# Mutating a nanobody against ribonuclease P subunit p14

A helix-borne tryptophan is the landmark of this site on ribonuclease P protein subunit p14 from Gadoidei, the cods and their relatives. Around it lie hydrophobic side chains, arginines and a neighboring strand.

Target sequence: MQPAIFERVVVKNSPVYQYMKVSLVLEHVQTKLTAVELKHLITTGLKSLYGEVGAAFPFDLLTFEEDTLTAVLRVYSRGLVRLWSSLTLLGFFQQQRCAFRVLQVSPYLLSLTGNSRDLTLD

Starting nanobody (VHH): QVQLQESGGGLVQAGGSLRLSCAASGSISSIAGMGWYRQAPGKQRELVAVINSRGELQADSVKGRFTISRDNAKNTVYLQMDSLRPEDTAVYYCNAVGAGPGGKDYWGQGTQVTVSS

Co-folded model of the target and the binder:
Amino acid sequence: MQPAIFERVVVKNSPVYQYMKVSLVLEHVQTKLTAVELKHLITTGLKSLYGEVGAAFPFDLLTFEEDTLTAVLRVYSRGLVRLWSSLTLLGFFQQQRCAFRVLQVSPYLLSLTGNSRDLTLD
Amino acid sequence: QVQLQESGGGLVQAGGSLRLSCAASGSISSIAGMGWYRQAPGKQRELVAVINSRGELQADSVKGRFTISRDNAKNTVYLQMDSLRPEDTAVYYCNAVGAGPGGKDYWGQGTQVTVSS
């Protein structure tokens, strides 16, 4: 009786995550940047790549160290090339030059630090 | 609008080498980045390497052994796989990310790599 249901069976809708450790390098090294501003900058990069669909692209900012401008992001595994490409193609923050450096990518959060004590999960 | 054609998979002995190719055709000027993923039986699909006009990155599990590169004249991305181990056995998928409004992901069909001990 259920031919339409088998067409809609997406057996694996569960997210498969990967974690990305990044740092932001700014032309003006004394510029301060909050976690909210960092997330907005990343979203701006996604929007630049994808237009308005990019504004809704899901990722999580898990940690942000303001002194080093270092962050850990969580993203669906299938979307990692999108996020990486958006980050690496970003060139400006508030009219100054910037660059993201992607330091590590892992399916396991603990692998990113070498020290499990340095990360905080939501 | 973009088609990805993978090649170069197969069976190889541990310690050996293999080069995967992913040729892109169609609306390729819209491609903002490309990468390789892999999925072994019973494991998560994981990123292996990415490349775009600004650089490349290999995942930690393959650093020092795998190299991603691009031939712009052929619109082809390569994954050079050296010092292969049995745990590298997986289906390898090429991925491309399209730029622009409503940007799209494109995926190859996958190519099997099997590393025997």

All structures and effects on binding here are computed, not measured. Numbering runs sequentially along each chain rather than following an antibody scheme.

That tryptophan, target W84, faces the nanobody's CDR2. The binder framework covers target S77 to V81, while CDR3 reaches target L49, Y50 and R82. Each design is built on and compared with the reference, meaning the best design so far, initially the starting nanobody. Mutations are always in the binder and carry forward only where stated.

## G35Q + E56D

Binder G35 in CDR1 grazes target V81, and E56 in CDR2 grazes target W84. Against the reference, this design loses heavily on predicted affinity. No reliable binding mode emerges. Glutamine may need room that glycine does not, though the mutations are not separated.

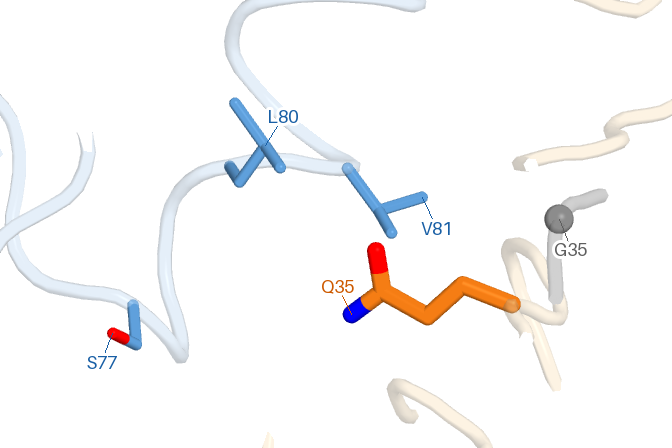
G35Q beside target S77, L80 and V81, with the old side chain gray, the new one orange and target residues blue. The close-ups each come from a single predicted structure, whose polar contacts are dashed; the text counts only contacts that most of the models share.

## I51F + S53V

In CDR2, I51 has marginal contact with target W84, and S53 with target L89. The variant is predicted to bind more weakly than the reference. Its placement is uncertain, so contacts offer no explanation; extra bulk at either position might distort the loop.

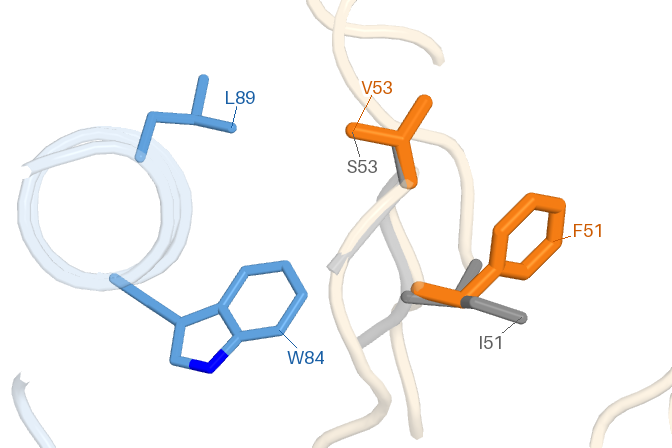
I51F + S53V with target W84 and L89.

## D105K

D105 in CDR3 forms a salt bridge with target R82. Carrying D105K, the modelled complex appears far less stable than the reference. It has no dependable pose, plausibly because lysine turns an attraction into repulsion beside the target's arginines.

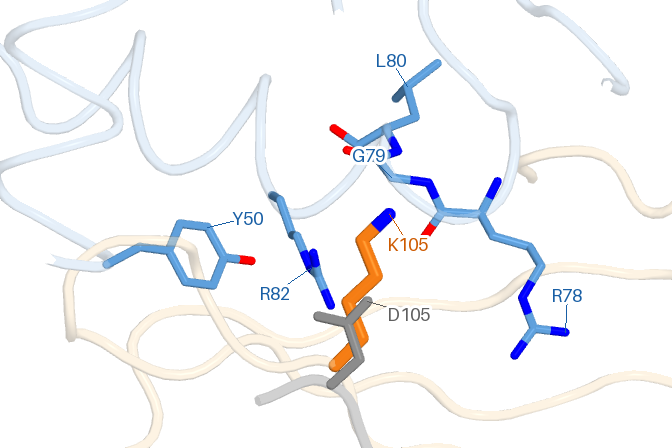
D105K laid onto the reference pose, with target Y50, R78, G79, L80 and R82.

## G35T

Binder G35, at the edge of target V81, now changes alone. Predicted affinity falls far below that of the reference. The nanobody cannot be placed with confidence. Together with the glutamine design, this suggests there is little space for a side chain here.

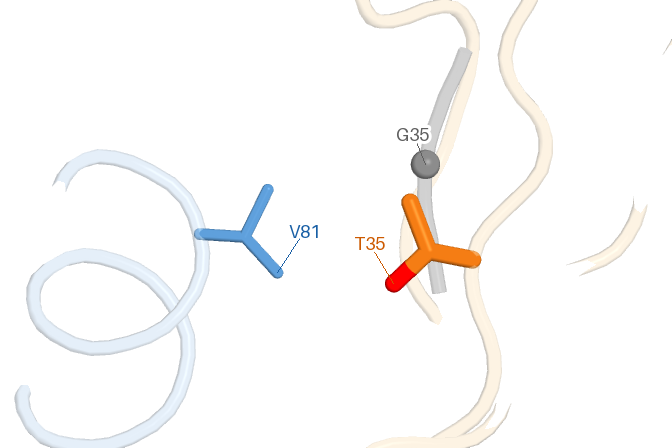
G35T next to target V81.

## N52F

N52 in CDR2 rests against target W84 and hydrogen-bonds to target T88. N52F is expected to show much weaker binding than the reference. The resulting geometry is unresolved, but phenylalanine cannot make that hydrogen bond and may crowd the helix.

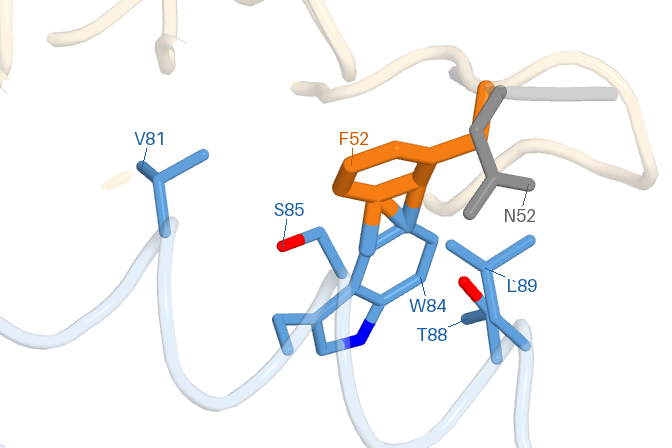
N52F among target V81, W84, S85, T88 and L89.

## V50W + R54I

Binder V50 sits against target V81 and W84, while binder R54 lies along target T88 and L89 and hydrogen-bonds to the T88 backbone. With both mutations, the computed complex looks much less stable than the reference. No convincing arrangement is found. An oversized tryptophan, the loss of arginine's hydrogen bond, or both could be responsible.

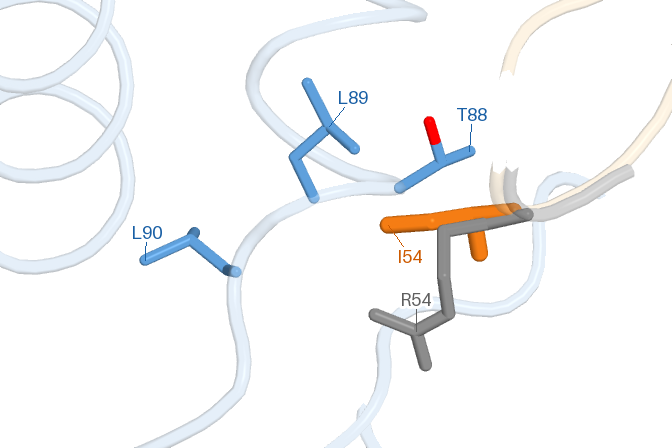
R54I laid onto the reference pose, with target T88, L89 and L90.

## N52D

This mutation keeps the shape of binder N52, which touches target W84 and bonds to T88, but adds a negative charge. Against the reference, it loses by a wide margin on predicted affinity. The pose is unreliable. Since phenylalanine also fares badly, the position probably needs a compact, neutral hydrogen-bond donor.

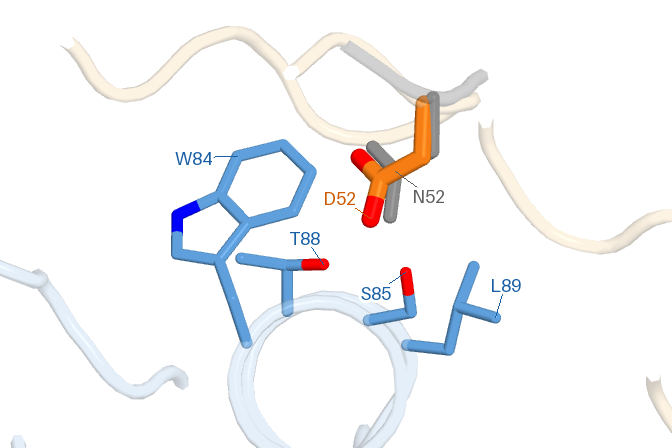
N52D superimposed on the reference pose, with target W84, S85, T88 and L89.

## A32L + L57Y

Binder A32 contacts target L49, and binder L57 nestles among target W84, V102 and V105. The design is expected to bind more weakly than the reference. Its contacts cannot be assigned. Both side chains grow, and either might overfill its space.

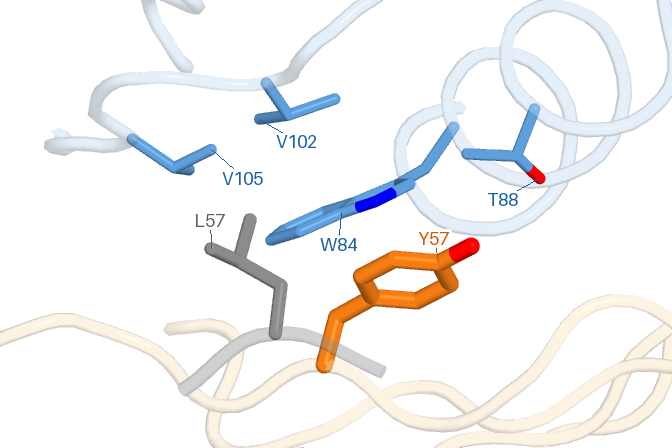
L57Y with target W84, T88, V102 and V105.

## G103V

G103 in CDR3 only brushes target Y50. Carrying G103V, the modelled complex appears about as stable as the reference, so glycine stays. Valine leans on target R82, but binder L57 loses target W84 and binder W107 loses target R78. The gain and losses may cancel.

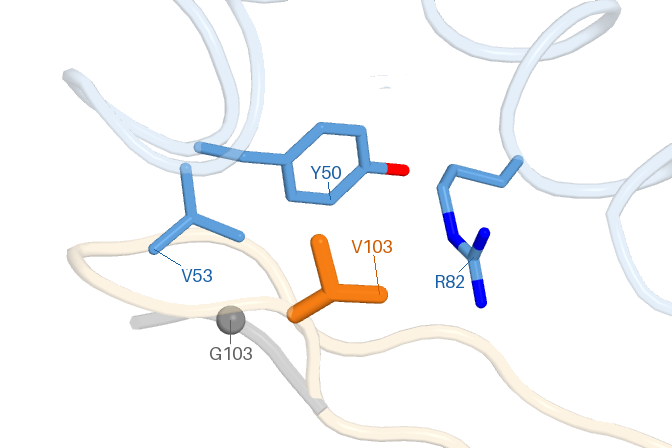
G103V near target Y50, V53 and R82.

## V97H

V97 in CDR3 fits among target Y50, V81 and R82. On predicted affinity, V97H trails the reference badly. It yields no trustworthy pose. Histidine is larger and more polar, probably a poor match for this snug, largely nonpolar spot.

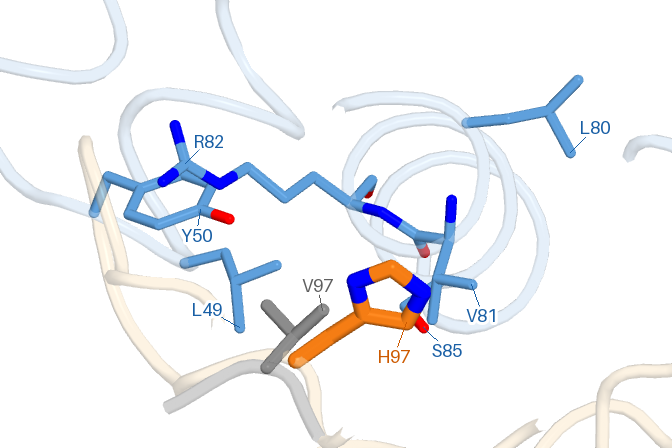
V97H laid onto the reference pose, with target L49, Y50, L80, V81, R82 and S85.

## R54D

Binder R54 contacts target T88 and L89 and donates a hydrogen bond to the T88 backbone. R54D is predicted to bind far more weakly than the reference. Its orientation is undetermined. Like isoleucine, aspartate lacks arginine's reach and donor groups, which may be what this position needs.

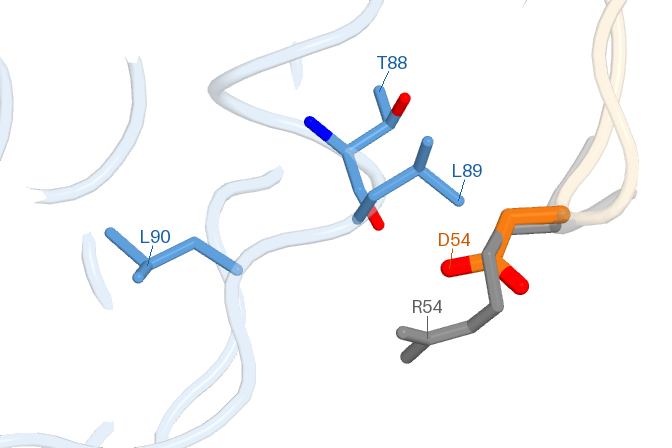
R54D beside target T88, L89 and L90.

## N52L + G102R

Binder N52 engages target W84 and T88, while G102 in CDR3 shares a backbone hydrogen bond with target Y50. With this pair, the computed complex appears far less stable than the reference. No clear binding mode results. Leucine lacks asparagine's amide, and arginine may strain a glycine turn; their shares of the loss are unknown.

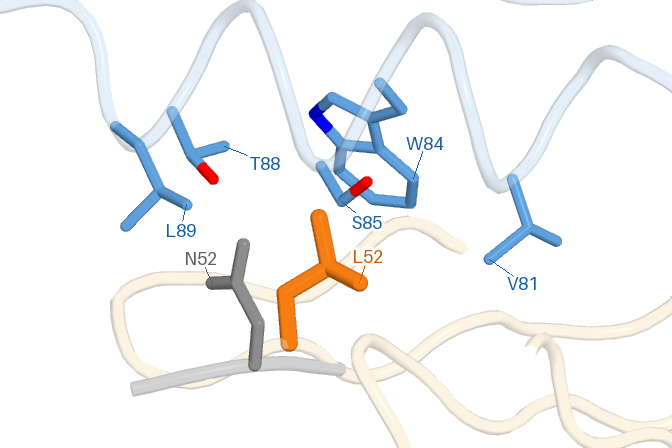
N52L among target V81, W84, S85, T88 and L89.

## G55A + E56S

G55 and E56 in CDR2 both skim target W84. Against the reference, this design wins on predicted affinity, and both mutations carry forward.

Binder A55 now presses against target W84 and T88, while S56 stays peripheral. Binder Y37 loses its contact with target R78 and its hydrogen bond to the V81 backbone, and binder R45 loses its backbone bond to target S77. The new methyl group may fill a gap beside the tryptophan, but removing glutamate could also contribute.

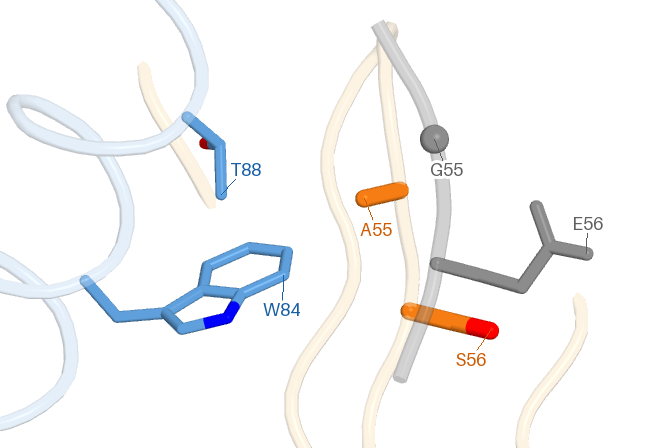
G55A + E56S with target W84 and T88.

## M34T

M34 in CDR1 scarcely reaches target V81. The variant is expected to bind much more strongly than the reference, and it becomes the new reference.

T34 has equally little direct contact. However, the backbone of binder R45 regains its hydrogen bond to target S77, and that of binder L47 gains one to target Q18. This methionine usually points into a nanobody's core, so a smaller residue may let the framework settle differently against the target.

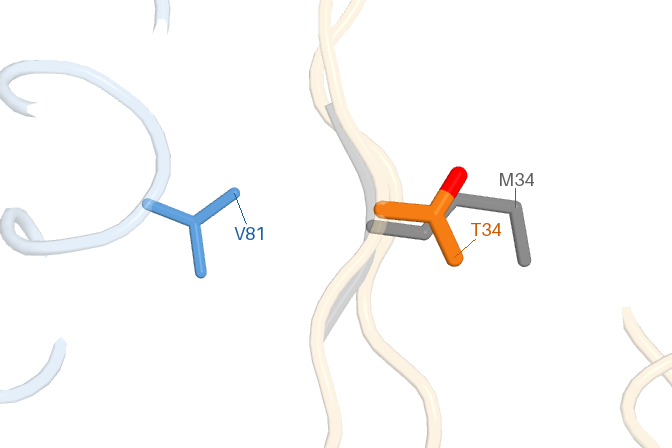
M34T near target V81.

## A59R

A59 in CDR2 lightly touches target V105. Carrying A59R, the modelled complex appears less stable than the reference. Arginine merely brushes target V105 and P107. Binder V97 gains contact with target Y50, but binder Y37 no longer rests on target S77, and the R45 and L47 backbone bonds disappear. The longer side chain may nudge the framework out of position.

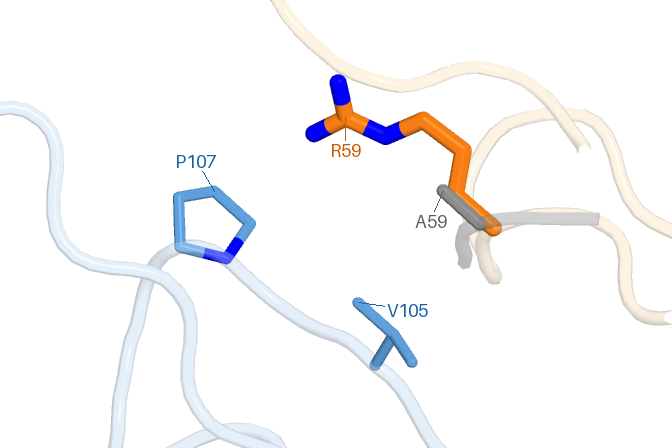
A59R with target V105 and P107.

## A32Q + A59I

In the current reference, the backbone of binder A32 hydrogen-bonds to target S85, and binder A59 grazes target V105. The pair loses heavily to the reference on predicted affinity.

Q32 contacts target L49 in place of the S85 bond, and I59 remains marginal. Elsewhere, the gain and losses match those of A59R. That hints that bulk at position 59 unseats the framework, with A32Q possibly adding to the cost.

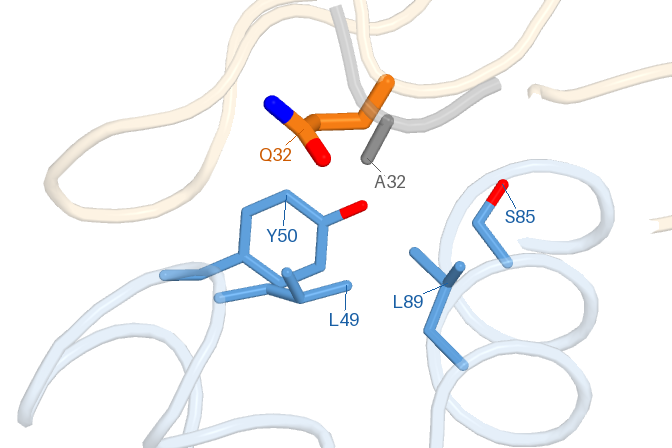
A32Q with target L49, Y50, S85 and L89.

## G98L

G98 in CDR3 lies at the fringe of target Y50 and R82. G98L is predicted to bind more strongly than the reference and is kept.

Leucine itself only skims target Y50, but binder V97 now settles against that tyrosine, and binder D60 against target Q104. The benefit looks indirect: replacing a flexible glycine may steady CDR3 in a useful shape.

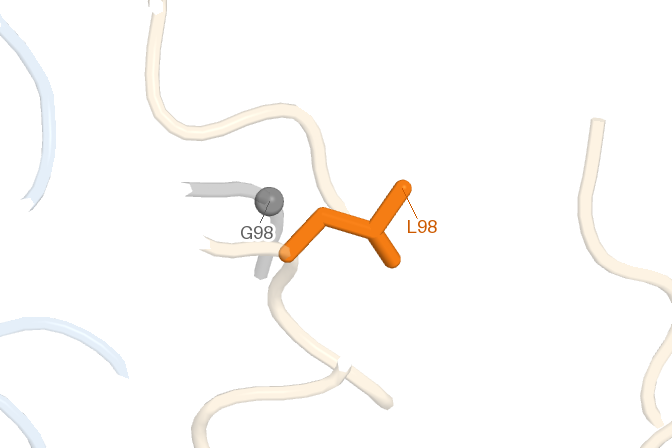
G98L, with no target residue close enough to be drawn.

## S56K

Binder S56 makes glancing contact with target W84. With S56K, the computed complex appears about as stable as the reference, and serine stays. The contacts are unchanged, suggesting that this side chain points mostly toward solvent.

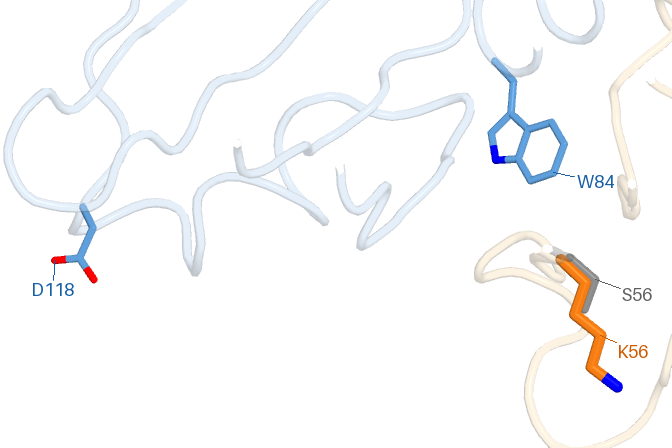
S56K with target W84 and D118.

## A99N

A99 in CDR3 rests on target L49. Against the reference, A99N roughly ties on predicted affinity and is not kept. Asparagine preserves the L49 contact, while binder D60 loses its close packing with target Q104. There seems to be room here for a modest polar side chain, with no evident benefit.

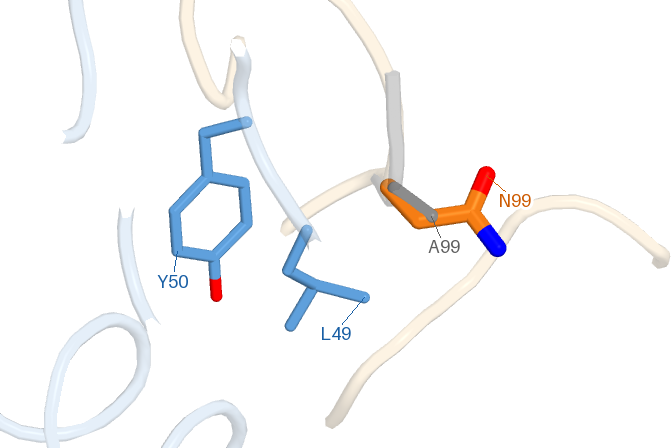
A99N beside target L49 and Y50.

## What this target wants from a binder

The best design overall is M34T + G55A + E56S + G98L. Its interface is confidently modelled, and its predicted binding is far stronger than the starting nanobody's.

Final sequence: QVQLQESGGGLVQAGGSLRLSCAASGSISSIAGTGWYRQAPGKQRELVAVINSRASLQADSVKGRFTISRDNAKNTVYLQMDSLRPEDTAVYYCNAVLAGPGGKDYWGQGTQVTVSS

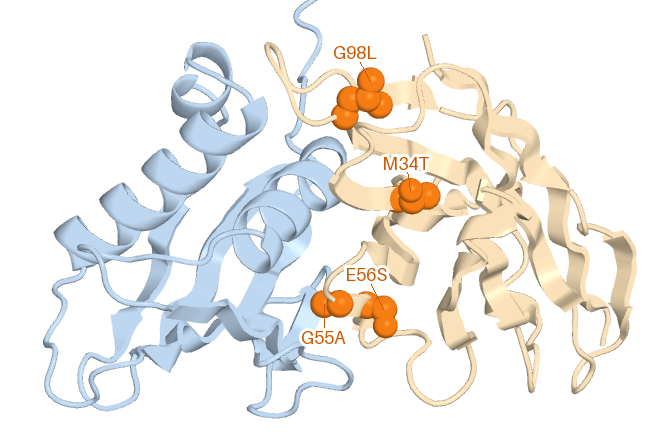
The final complex, with the target pale blue, the binder pale orange and side chains that differ from the start as orange spheres.

Around target V81, W84 and T88, the predictions favor compact binder residues: glycine at 35, valine at 50, a neutral amide at 52, and alanine at 55, tested only alongside serine at 56. Binder R54 extends its long side chain to target L89, and L57 supplies aliphatic contact with target V102 and V105.

In CDR3, they favor a small hydrophobic residue at 97 and an acid at 105, which in the final model pairs with target R78 and R82. The backbones of binder G100 and G102 hold target L49 and Y50. The framework completes the interface, with Y37 and R45 hydrogen-bonding to target S77, L47 to target Q18, and D60 to target Q104 and V105.

The predictions argue against reversing the charge at binder 54 or 105, replacing N52, or adding bulk at 35, 59 or 97. They tolerate S56K, A99N and G103V without rewarding them. The computed gains all come from positions that had little contact with the target, including T34 and L98, so the favored approach is to preserve the main contacts and adjust the residues that border and support them.